# Tuning an antibody Fv against ribosome-binding factor A

The target is ribosome-binding factor A from Nitratiruptoraceae, or possibly one domain of it. The site is mostly helical, mixing leucines, a tyrosine and a methionine with several glutamates.

Target sequence: MKPSEIKRKRQASLLRELISEAVGQLDDERLHGITVTEVDVKKGGYDADVYIDKSFYSPEEQKEILKALKKAAPLLQSYCLEMSGWFKCPKFHFKFDELLDQQKKIEDLFAKIKEEK

Starting Fv: VH: DVQLQESGPSLVKPSQTLSLTCSVTGDVISVKSLSWIRKFPGNRLEYMGYVFLGVLISYNPSLKSRISITRDTSKNQYYLDLNSVTTEDTATYYCANLPKGYWGQGTLVTVSA VL: DIVLTQSPATLSVTPGNSVSLSCRASQSILILFHWYQQKSHESPRLLIKAITQRVSGIPSRFSGSGSGTDFTLSINSVETEDFGMYFCQQSSRAPFTFGGGTKLEIK

Predicted complex (target, then binder):
């Protein structure tokens, strides 16, 4: 793994922890229960994708949560910059994590194939 | 550079509210968070809480029912209120910006009848 | 809360010798673990941040190491100006916590 990739993975790990703490302190109780599953710091370090577990939210709730997180993103970025002591902090782009749903669809498909014989 | 300085009473009676001020001078814009820490007799340090930009607030759960940390941006001051004090609250109180390592000089507060 | 346990409570050392100060955490800490020095009549001074990063102006004889729950501050060739209290501190999970301290004294 290249040194720059190691650095970005370390940043991602710290950001996951800091974002989780800060979101719990926001004045929007809908956000207090979210789970950050992954942070992906992009090449250059100017942007990061922040993934949220979708398991307990309807599509309508997911929409409202993303809207609230987008509004809070500059505050969260400023908090992470302060608490990390870094010279710069990436912009946050919040997304719901689709990986678990994709895994379940694949598992369900294989289960159906097995049942036929 | 940033300078932090605590001010307030050195003696408070039990059951009263302890109120302290942290004044920030120098590069005041660079101070976005302010923490309060106290050192008890015997050199034990206790983190009390912080405020970030007047928006994000975190208190030590052991103090949550008694503590309030606030900010006045027009005066570049942060405030600590600790309600219903007892002699066990006797300590040296510090304000600090922990990420950058800026600390005030500390102020001793004695809680005594 | 993450409890930080420092040992030993007091460490007596002759100047010129090397020492290691230990801090153990009750839960794993990823990165935000720090060391402070506090000399008599002074405020705490940040020495090492994020486990290993010496703060600007801190002599190279100070170094930090560790991971998970076990962390160490090492001082190579202790100088007379190094005597005082040393505290570990975590800012990984609220509430932030300090260790009980190690007193480094001349012997």
């Amino acid at each position: 793994m290249k040194p720059s990739e190691i650095k970005r993975k370390r940043q991602a790990s710290l950001l996951r922890e800091l974002i989780s703490e800060a979101v719990g302190q926001l004045d929007d109780e809908r956000l207090h229960g979210i789970t950050v599953t992954e942070v992906d710091v992009k090449k250059g370090g100017y942007d990061a994708d922040v993934y949220i577990d979708k398991s307990f939210y309807s599509p309508e709730e997911q929409k409202e949560i993303l809207k609230a997180l987008k509004k809070a993103a500059p505050l969260l970025q400023s908090y992470c910059l302060e608490m990390s002591g870094w010279f710069k902090c990436p912009k946050f782009h919040f997304k719901f994590d689709e990986l678990l749903d994709q895994q379940k669809k694949i598992e369900d498909l294989f289960a159906k194939i097995k049942e036929e014989k | 550079d940033v300078q932090l300085q605590e001010s307030g009473p050195s003696l408070v009676k039990p059951s009263q509210t302890l109120s302290l001020t942290c004044s920030v001078t120098g590069d005041v814009i660079s101070v976005k968070s302010l923490s309060w820490i106290r050192k008890f007799p015997g050199n034990r340090l206790e983190y009390m809480g912080y405020v970030f930009l007047g928006v994000l607030i975190s208190y030590n759960p052991s103090l949550k029912s008694r503590i309030s940390i606030t900010r006045d941006t027009s005066k570049n001051q942060y405030y600590l209120d600790l309600n219903s004090v007892t002699t066990e609250d006797t300590a040296t109180y510090y304000c600090a910006n922990l990420p950058k390592g800026y600390w005030g000089q500390g102020t001793l507060v004695t809680v005594s009848a | 809360d993450i409890v930080l346990t420092q040992s030993p409570a007091t460490l007596s050392v002759t100047p010129g010798n090397s020492v290691s100060l230990s801090c153990r955490a009750s839960q794993s800490i990823l990165i935000l673990f720090h060391w402070y020095q506090q000399k008599s009549h002074e405020s705490p001074r940040l020495l090492i941040k994020a486990i290993t990063q010496r703060v600007s102006g801190i002599p190279s004889r100070f170094s930090g190491s560790g991971s998970g729950t076990d962390f160490t501050l090492s001082i190579n060739s202790v100088e007379t100006e190094d005597f005082g209290m040393y505290f570990c501190q975590q800012s990984s999970r609220a509430p932030f916590t300090f260790g009980g301290g190690t007193k480094l004294e001349i012997k």

No binding measurements enter this account; every structure and effect is predicted. H: and L: mark the antibody's heavy and light chains, and unprefixed residues are the target's. Numbering is sequential along each chain. Each variant is compared with the baseline, the best design so far.

## The heavy-chain contacts and their light-chain partners

The first variant is H:p.Leu56Tyr/L:p.Ile31Tyr. H:Leu56 rests against Gln25, Leu26, Leu75 and Tyr79, and L:Ile31 against Leu14. There is reason to expect much weaker binding, so the starting design stays. No reliable bound arrangement emerges. Either tyrosine may be too bulky for its site.

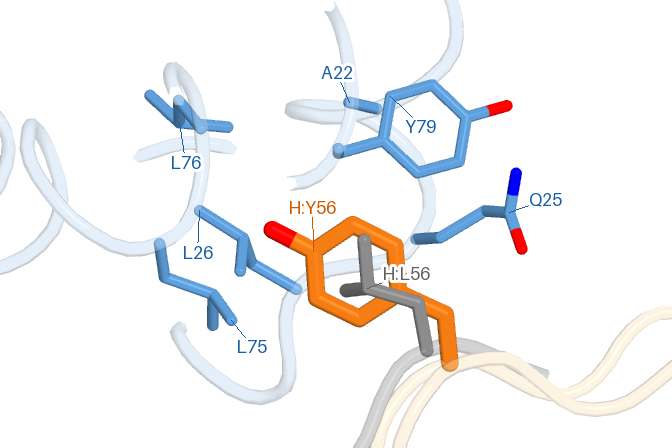
H:p.Leu56Tyr near Gln25, Leu26, Leu75 and Tyr79, with the old side chain gray, the new one orange and target residues blue. Here and below, any dashes link polar atoms that lie close in one sampled model; some don't hold up in repeat predictions, and the text doesn't count them.

In H:p.Phe52Ile/L:p.Ser92Ala, the phenylalanine being replaced covers Leu75, Ser78, Tyr79 and Glu82, while the serine hydrogen-bonds to Glu17. Predicted engagement falls sharply, and both mutations are dropped. The complex cannot be modelled with confidence. Losing the broad aromatic face is a plausible cause, though it is not tested alone.

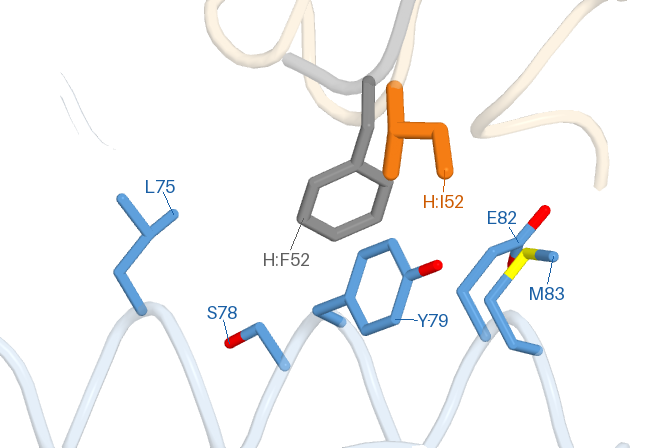
H:p.Phe52Ile beside Leu75, Ser78, Tyr79 and Glu82.

H:p.Asn97Ser shortens a side chain that hydrogen-bonds to Glu82. With it, predicted binding appears unaffected, and the baseline stands. Serine only grazes Glu82, suggesting that this hydrogen bond contributes little.

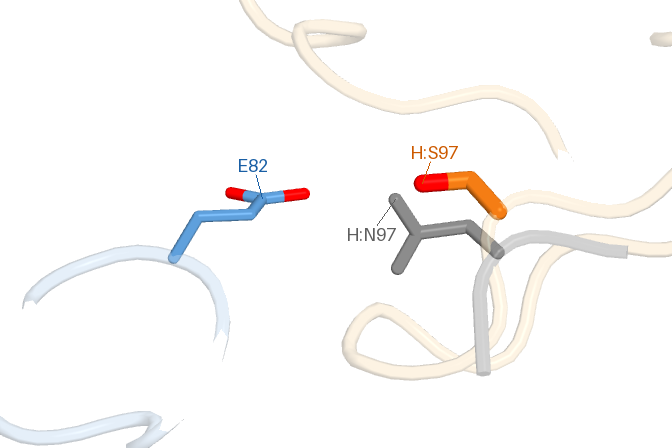
H:p.Asn97Ser next to Glu82.

## The light chain along Leu14, Glu17 and Glu21

H:p.Leu53Ser/L:p.Ala94Thr changes two marginal contacts: H:Leu53 brushes Leu75 and Ser78, and L:Ala94 brushes Glu21. We can expect stronger binding, and this becomes the baseline. L:Thr94 hydrogen-bonds to Glu21 through both backbone and side chain, while H:Ser53 stays peripheral. A hydroxyl suits a carboxylate, so threonine is the likelier contributor, but the mutations are not separated.

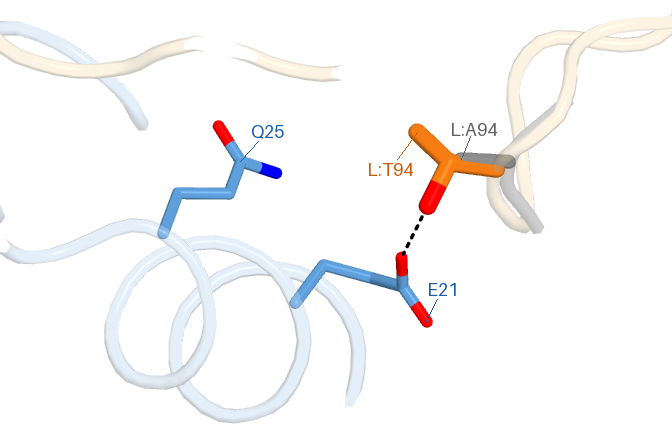
L:p.Ala94Thr with Glu21 and Gln25.

Next is H:p.Pro99Gln/L:p.Leu32Phe, where the proline lies against Glu82 and Met83 and the leucine against Leu14. Modelled engagement is greatly reduced, so neither is kept. H:Gln99 retains the proline's contacts and L:Phe32 additionally reaches Leu18 and Ser84, but Glu82 loses its hydrogen bond with H:Asn97 and its salt bridge with H:Lys100. A looser loop or a bulkier neighbor may disturb that polar cluster.

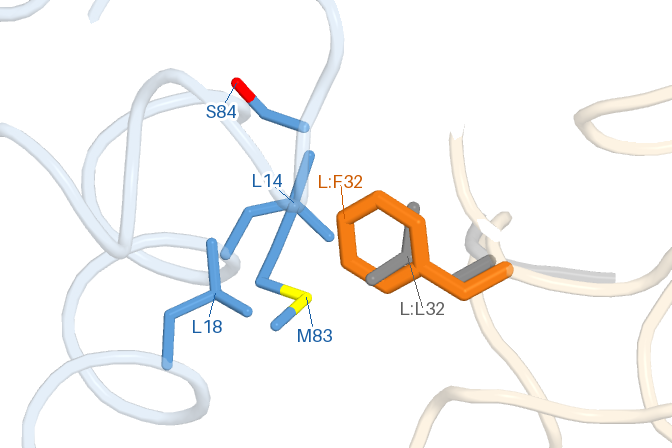
L:p.Leu32Phe among Leu14, Leu18, Met83 and Ser84.

L:p.Leu32Thr/L:p.Arg93His replaces the same leucine on Leu14, plus an arginine that just reaches Glu21. Predicted binding appears severely diminished, and the pair is discarded. No dependable pose is found. Threonine may be too short and polar to cover Leu14, although histidine could share the blame.

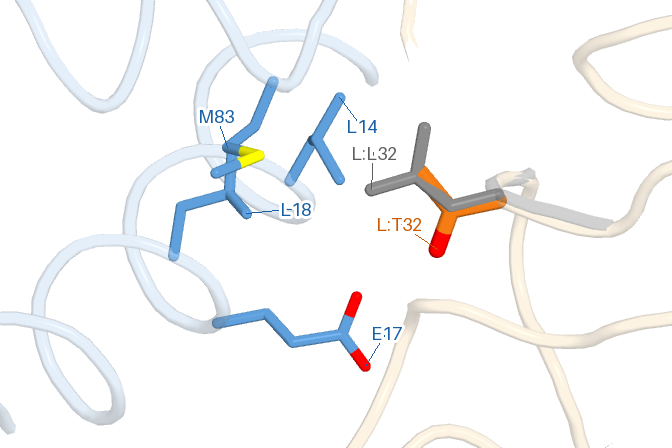
L:p.Leu32Thr, overlaid on the baseline pose, near Leu14, Glu17, Leu18 and Met83.

L:p.Ser92Leu acts alone on the serine that hydrogen-bonds to Glu17. There is reason to expect tighter binding, and the baseline takes on the leucine. It packs against Glu17, which gains a salt bridge with L:Arg93. Meanwhile, the H:Asn97 bond to Glu82 and the L:Leu30 contact with Ser13 disappear. Covering the glutamate's carbon stem while a neighbor pairs with its charge seems a worthwhile trade.

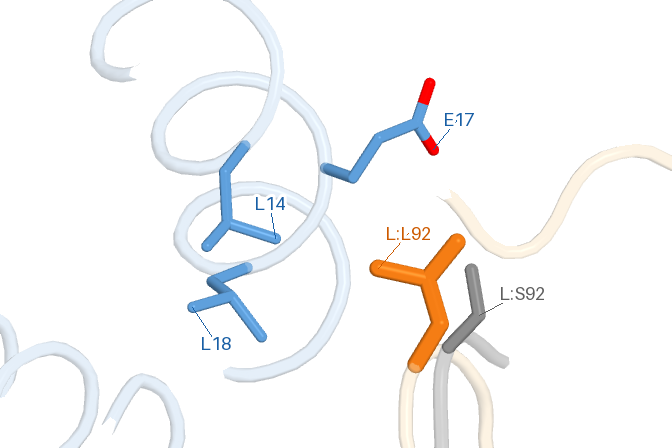
L:p.Ser92Leu alongside Leu14, Glu17 and Leu18.

L:p.Thr94Glu swaps out the threonine hydrogen-bonded to Glu21. The computed effect is a steep drop in engagement, so threonine stays. L:Glu94 barely meets Glu21 and Gln25, and L:Arg93 stops packing against Glu21. Lost hydrogen bonds and repulsion between carboxylates probably both matter.

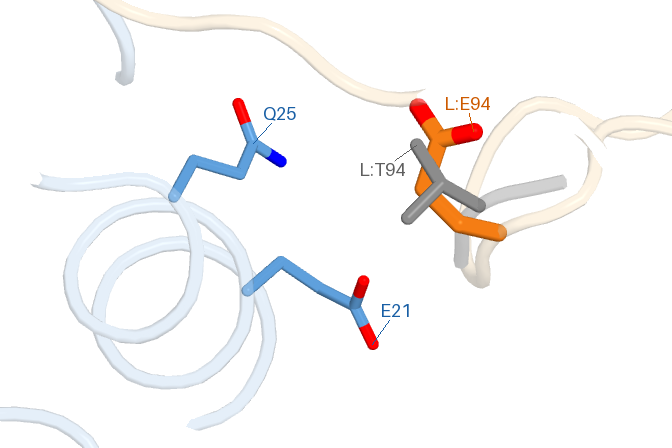
L:p.Thr94Glu near Glu21 and Gln25.

L:p.Leu92Tyr enlarges the side chain lying on Glu17. In its presence, modelled binding appears unchanged, and leucine is retained. Tyrosine also reaches Leu14, H:Ser33 and H:Asn97 regain hydrogen bonds to Glu82, and H:Pro99 meets Met83 again. However, Glu21 loses packing from L:Arg93 and the backbone bond from L:Thr94, so gains and losses may cancel.

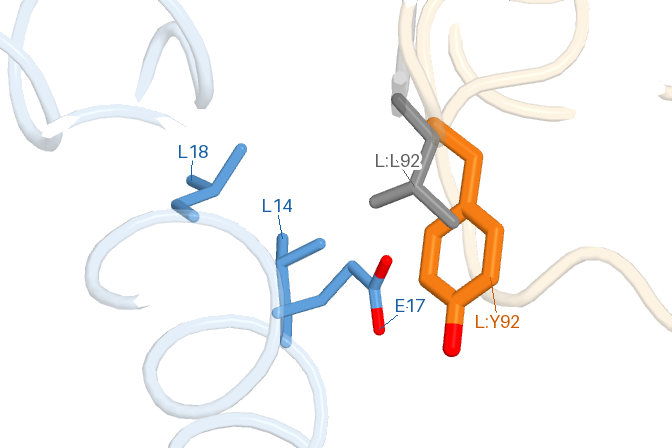
L:p.Leu92Tyr with Leu14, Glu17 and Leu18.

## The second light-chain loop

L:p.Thr52Ser/L:p.Val55Ala alters two residues with no consistent target contact. Binding is expected to be neither stronger nor weaker, and the baseline is unchanged. The replacements make no steady contact either, which probably explains it.

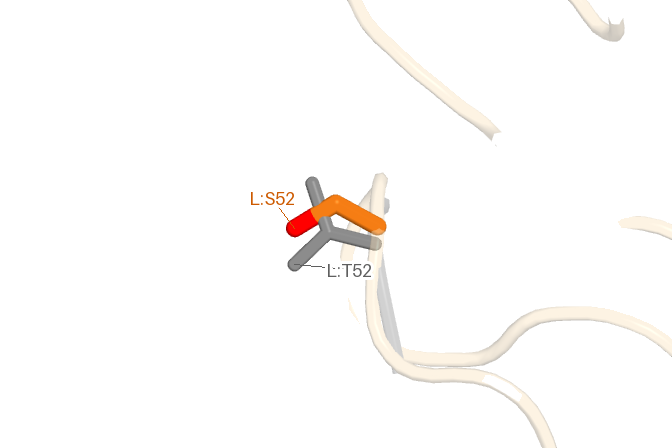
L:p.Thr52Ser, with no target residue close enough to draw.

## Around Ser78, Tyr79 and Glu82

In H:p.Lys32Arg/H:p.Asn97Asp, the lysine skims Ser78 and Glu82, and the asparagine now only skims Glu82. Predicted engagement is comparable to the baseline, which stays. H:Arg32 hydrogen-bonds to Ser78 and leans on Glu82, and H:Pro99 picks up Met83. H:Asp97, though, puts a negative charge beside Glu82, possibly offsetting those gains.

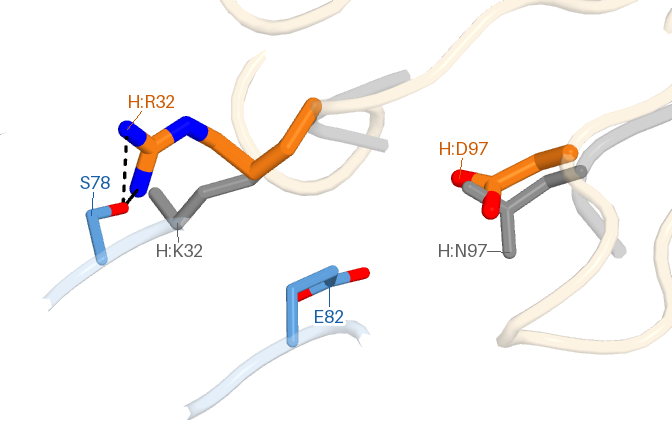
H:p.Lys32Arg/H:p.Asn97Asp near Ser78 and Glu82.

H:p.Ser33Met/L:p.Arg93Tyr replaces a serine that hardly reaches Glu82 and an arginine that forms a salt bridge with Glu17 and lies against Glu21. Predicted binding appears enhanced, and both mutations join the baseline. H:Met33 nestles against Tyr79 and Met83, while L:Tyr93 hydrogen-bonds to Glu17 and covers both Glu17 and Glu21. H:Lys32 also gains a hydrogen bond to Ser78, and L:Leu92 reaches Leu18. Broader packing plausibly outweighs the lost salt bridge, but neither mutation can be credited alone.

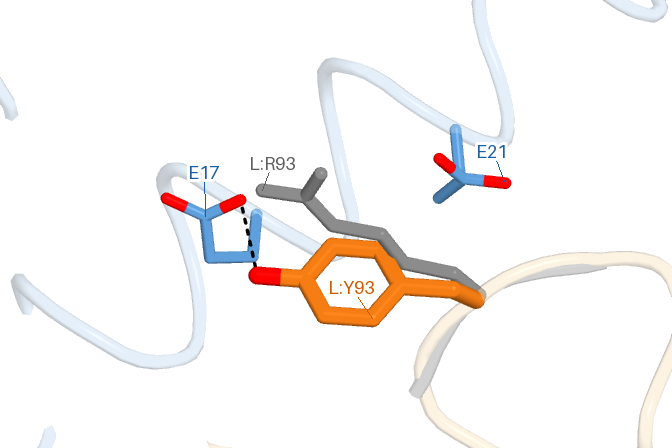
L:p.Arg93Tyr beside Glu17 and Glu21.

H:p.Met33Ile/H:p.Phe52His changes that methionine on Tyr79 and Met83, together with the phenylalanine spanning Leu75, Ser78, Tyr79 and Glu82. There is reason to expect far weaker binding, so both are left behind. No trustworthy complex results. Branched isoleucine may lack methionine's reach, and histidine is smaller and more polar than phenylalanine; either could spoil this patch.

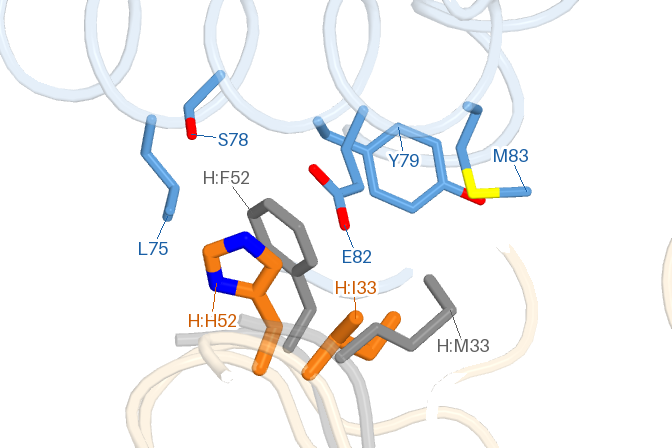
H:p.Met33Ile/H:p.Phe52His, overlaid on the baseline pose, with Leu75, Ser78, Tyr79, Glu82 and Met83.

## The edges at Gln25 and Leu14

H:p.Leu56Arg/H:p.Ile57Thr replaces the leucine set among Gln25, Leu26, Leu75 and Tyr79, and an isoleucine that grazes Gln25. Computed engagement is much reduced, and the baseline holds. H:Arg56 forms a salt bridge with Asp27 but keeps only Leu75 of the old contacts, and H:Thr57 has no steady partner. The pose shifts: H:Lys32 loses its bond to Ser78, and H:Tyr50 loses its Tyr79 bond and Gln25 packing. The new charge pair apparently cannot make up for the disrupted fit.

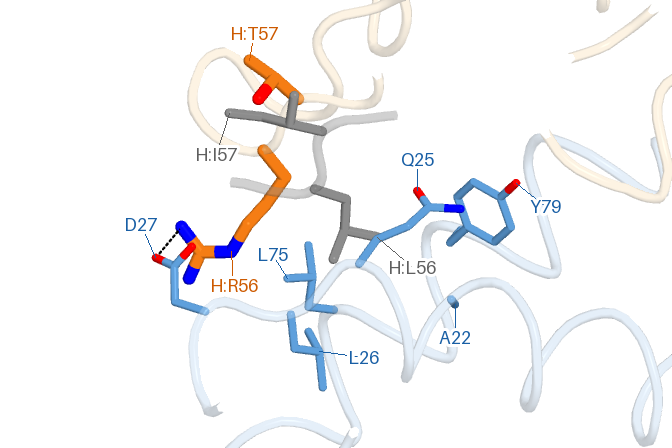
H:p.Leu56Arg/H:p.Ile57Thr near Gln25, Leu26, Asp27, Leu75 and Tyr79.

In H:p.Tyr50Asp/L:p.Leu30Phe, the outgoing tyrosine packs and hydrogen-bonds with Gln25 and Tyr79, and the leucine touches Leu14. Modelled binding appears about the same, so the pair is not adopted. H:Asp50 makes no lasting contact, but L:Phe30 spreads over Ser13, Leu14 and Glu17. Gln25 also gains a backbone-to-backbone hydrogen bond with H:Ile57 and packing from H:Ser58. These additions may compensate, so the tyrosine is not necessarily dispensable.

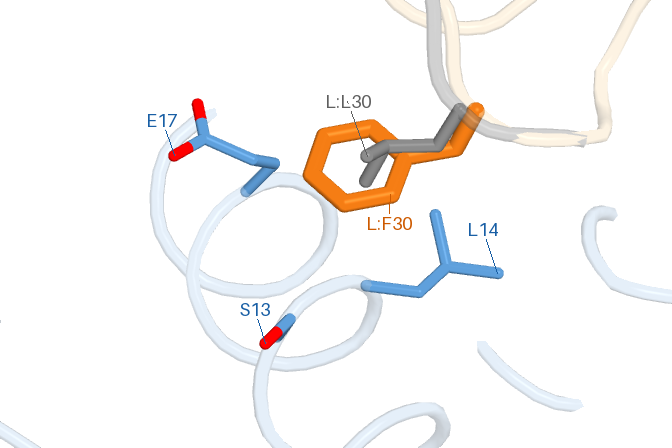
L:p.Leu30Phe with Ser13, Leu14 and Glu17.

## The whole interface

The best design carries H:p.Ser33Met/H:p.Leu53Ser/L:p.Ser92Leu/L:p.Arg93Tyr/L:p.Ala94Thr. It is predicted to bind far better than the start, with a confidently modelled interface.

Final Fv: VH: DVQLQESGPSLVKPSQTLSLTCSVTGDVISVKMLSWIRKFPGNRLEYMGYVFSGVLISYNPSLKSRISITRDTSKNQYYLDLNSVTTEDTATYYCANLPKGYWGQGTLVTVSA VL: DIVLTQSPATLSVTPGNSVSLSCRASQSILILFHWYQQKSHESPRLLIKAITQRVSGIPSRFSGSGSGTDFTLSINSVETEDFGMYFCQQSLYTPFTFGGGTKLEIK

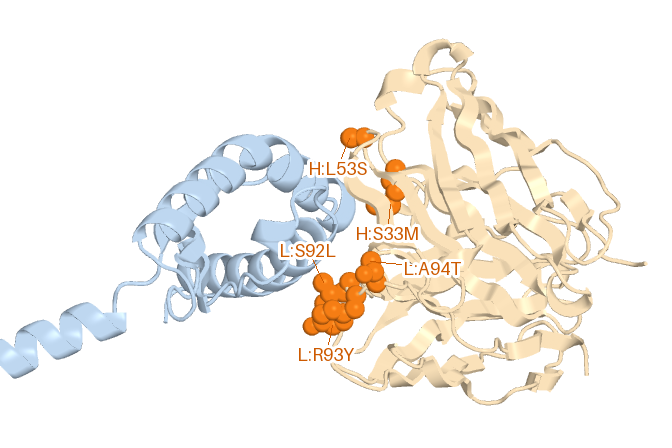
The final complex, with the target pale blue, the binder pale orange and side chains that differ from the start as orange spheres.

On the heavy chain, the predictions favor nonpolar cover for Leu75, Tyr79 and Met83: aromatic H:Phe52, aliphatic H:Val55 and H:Leu56, and flexible H:Met33. Around these, H:Tyr50 hydrogen-bonds to Gln25 and Tyr79, H:Lys32 bonds to Ser78, and positively charged H:Lys100 pairs with Glu82 beside H:Pro99.

On the light chain, they favor aliphatic side chains against Leu14 from L:Leu30, L:Ile31 and L:Leu32, with L:Phe96 on Met83. Glu17 and Glu21 suit a mix of packing and hydrogen bonding: a large side chain such as L:Leu92, the ring and hydroxyl of L:Tyr93, and the small, neutral donor L:Thr94.

The clearest thing they disfavor is an acidic residue at L:94, facing Glu21. Replacing H:Phe52, H:Leu56 or L:Leu32 also looks risky, although that evidence comes only from paired mutations.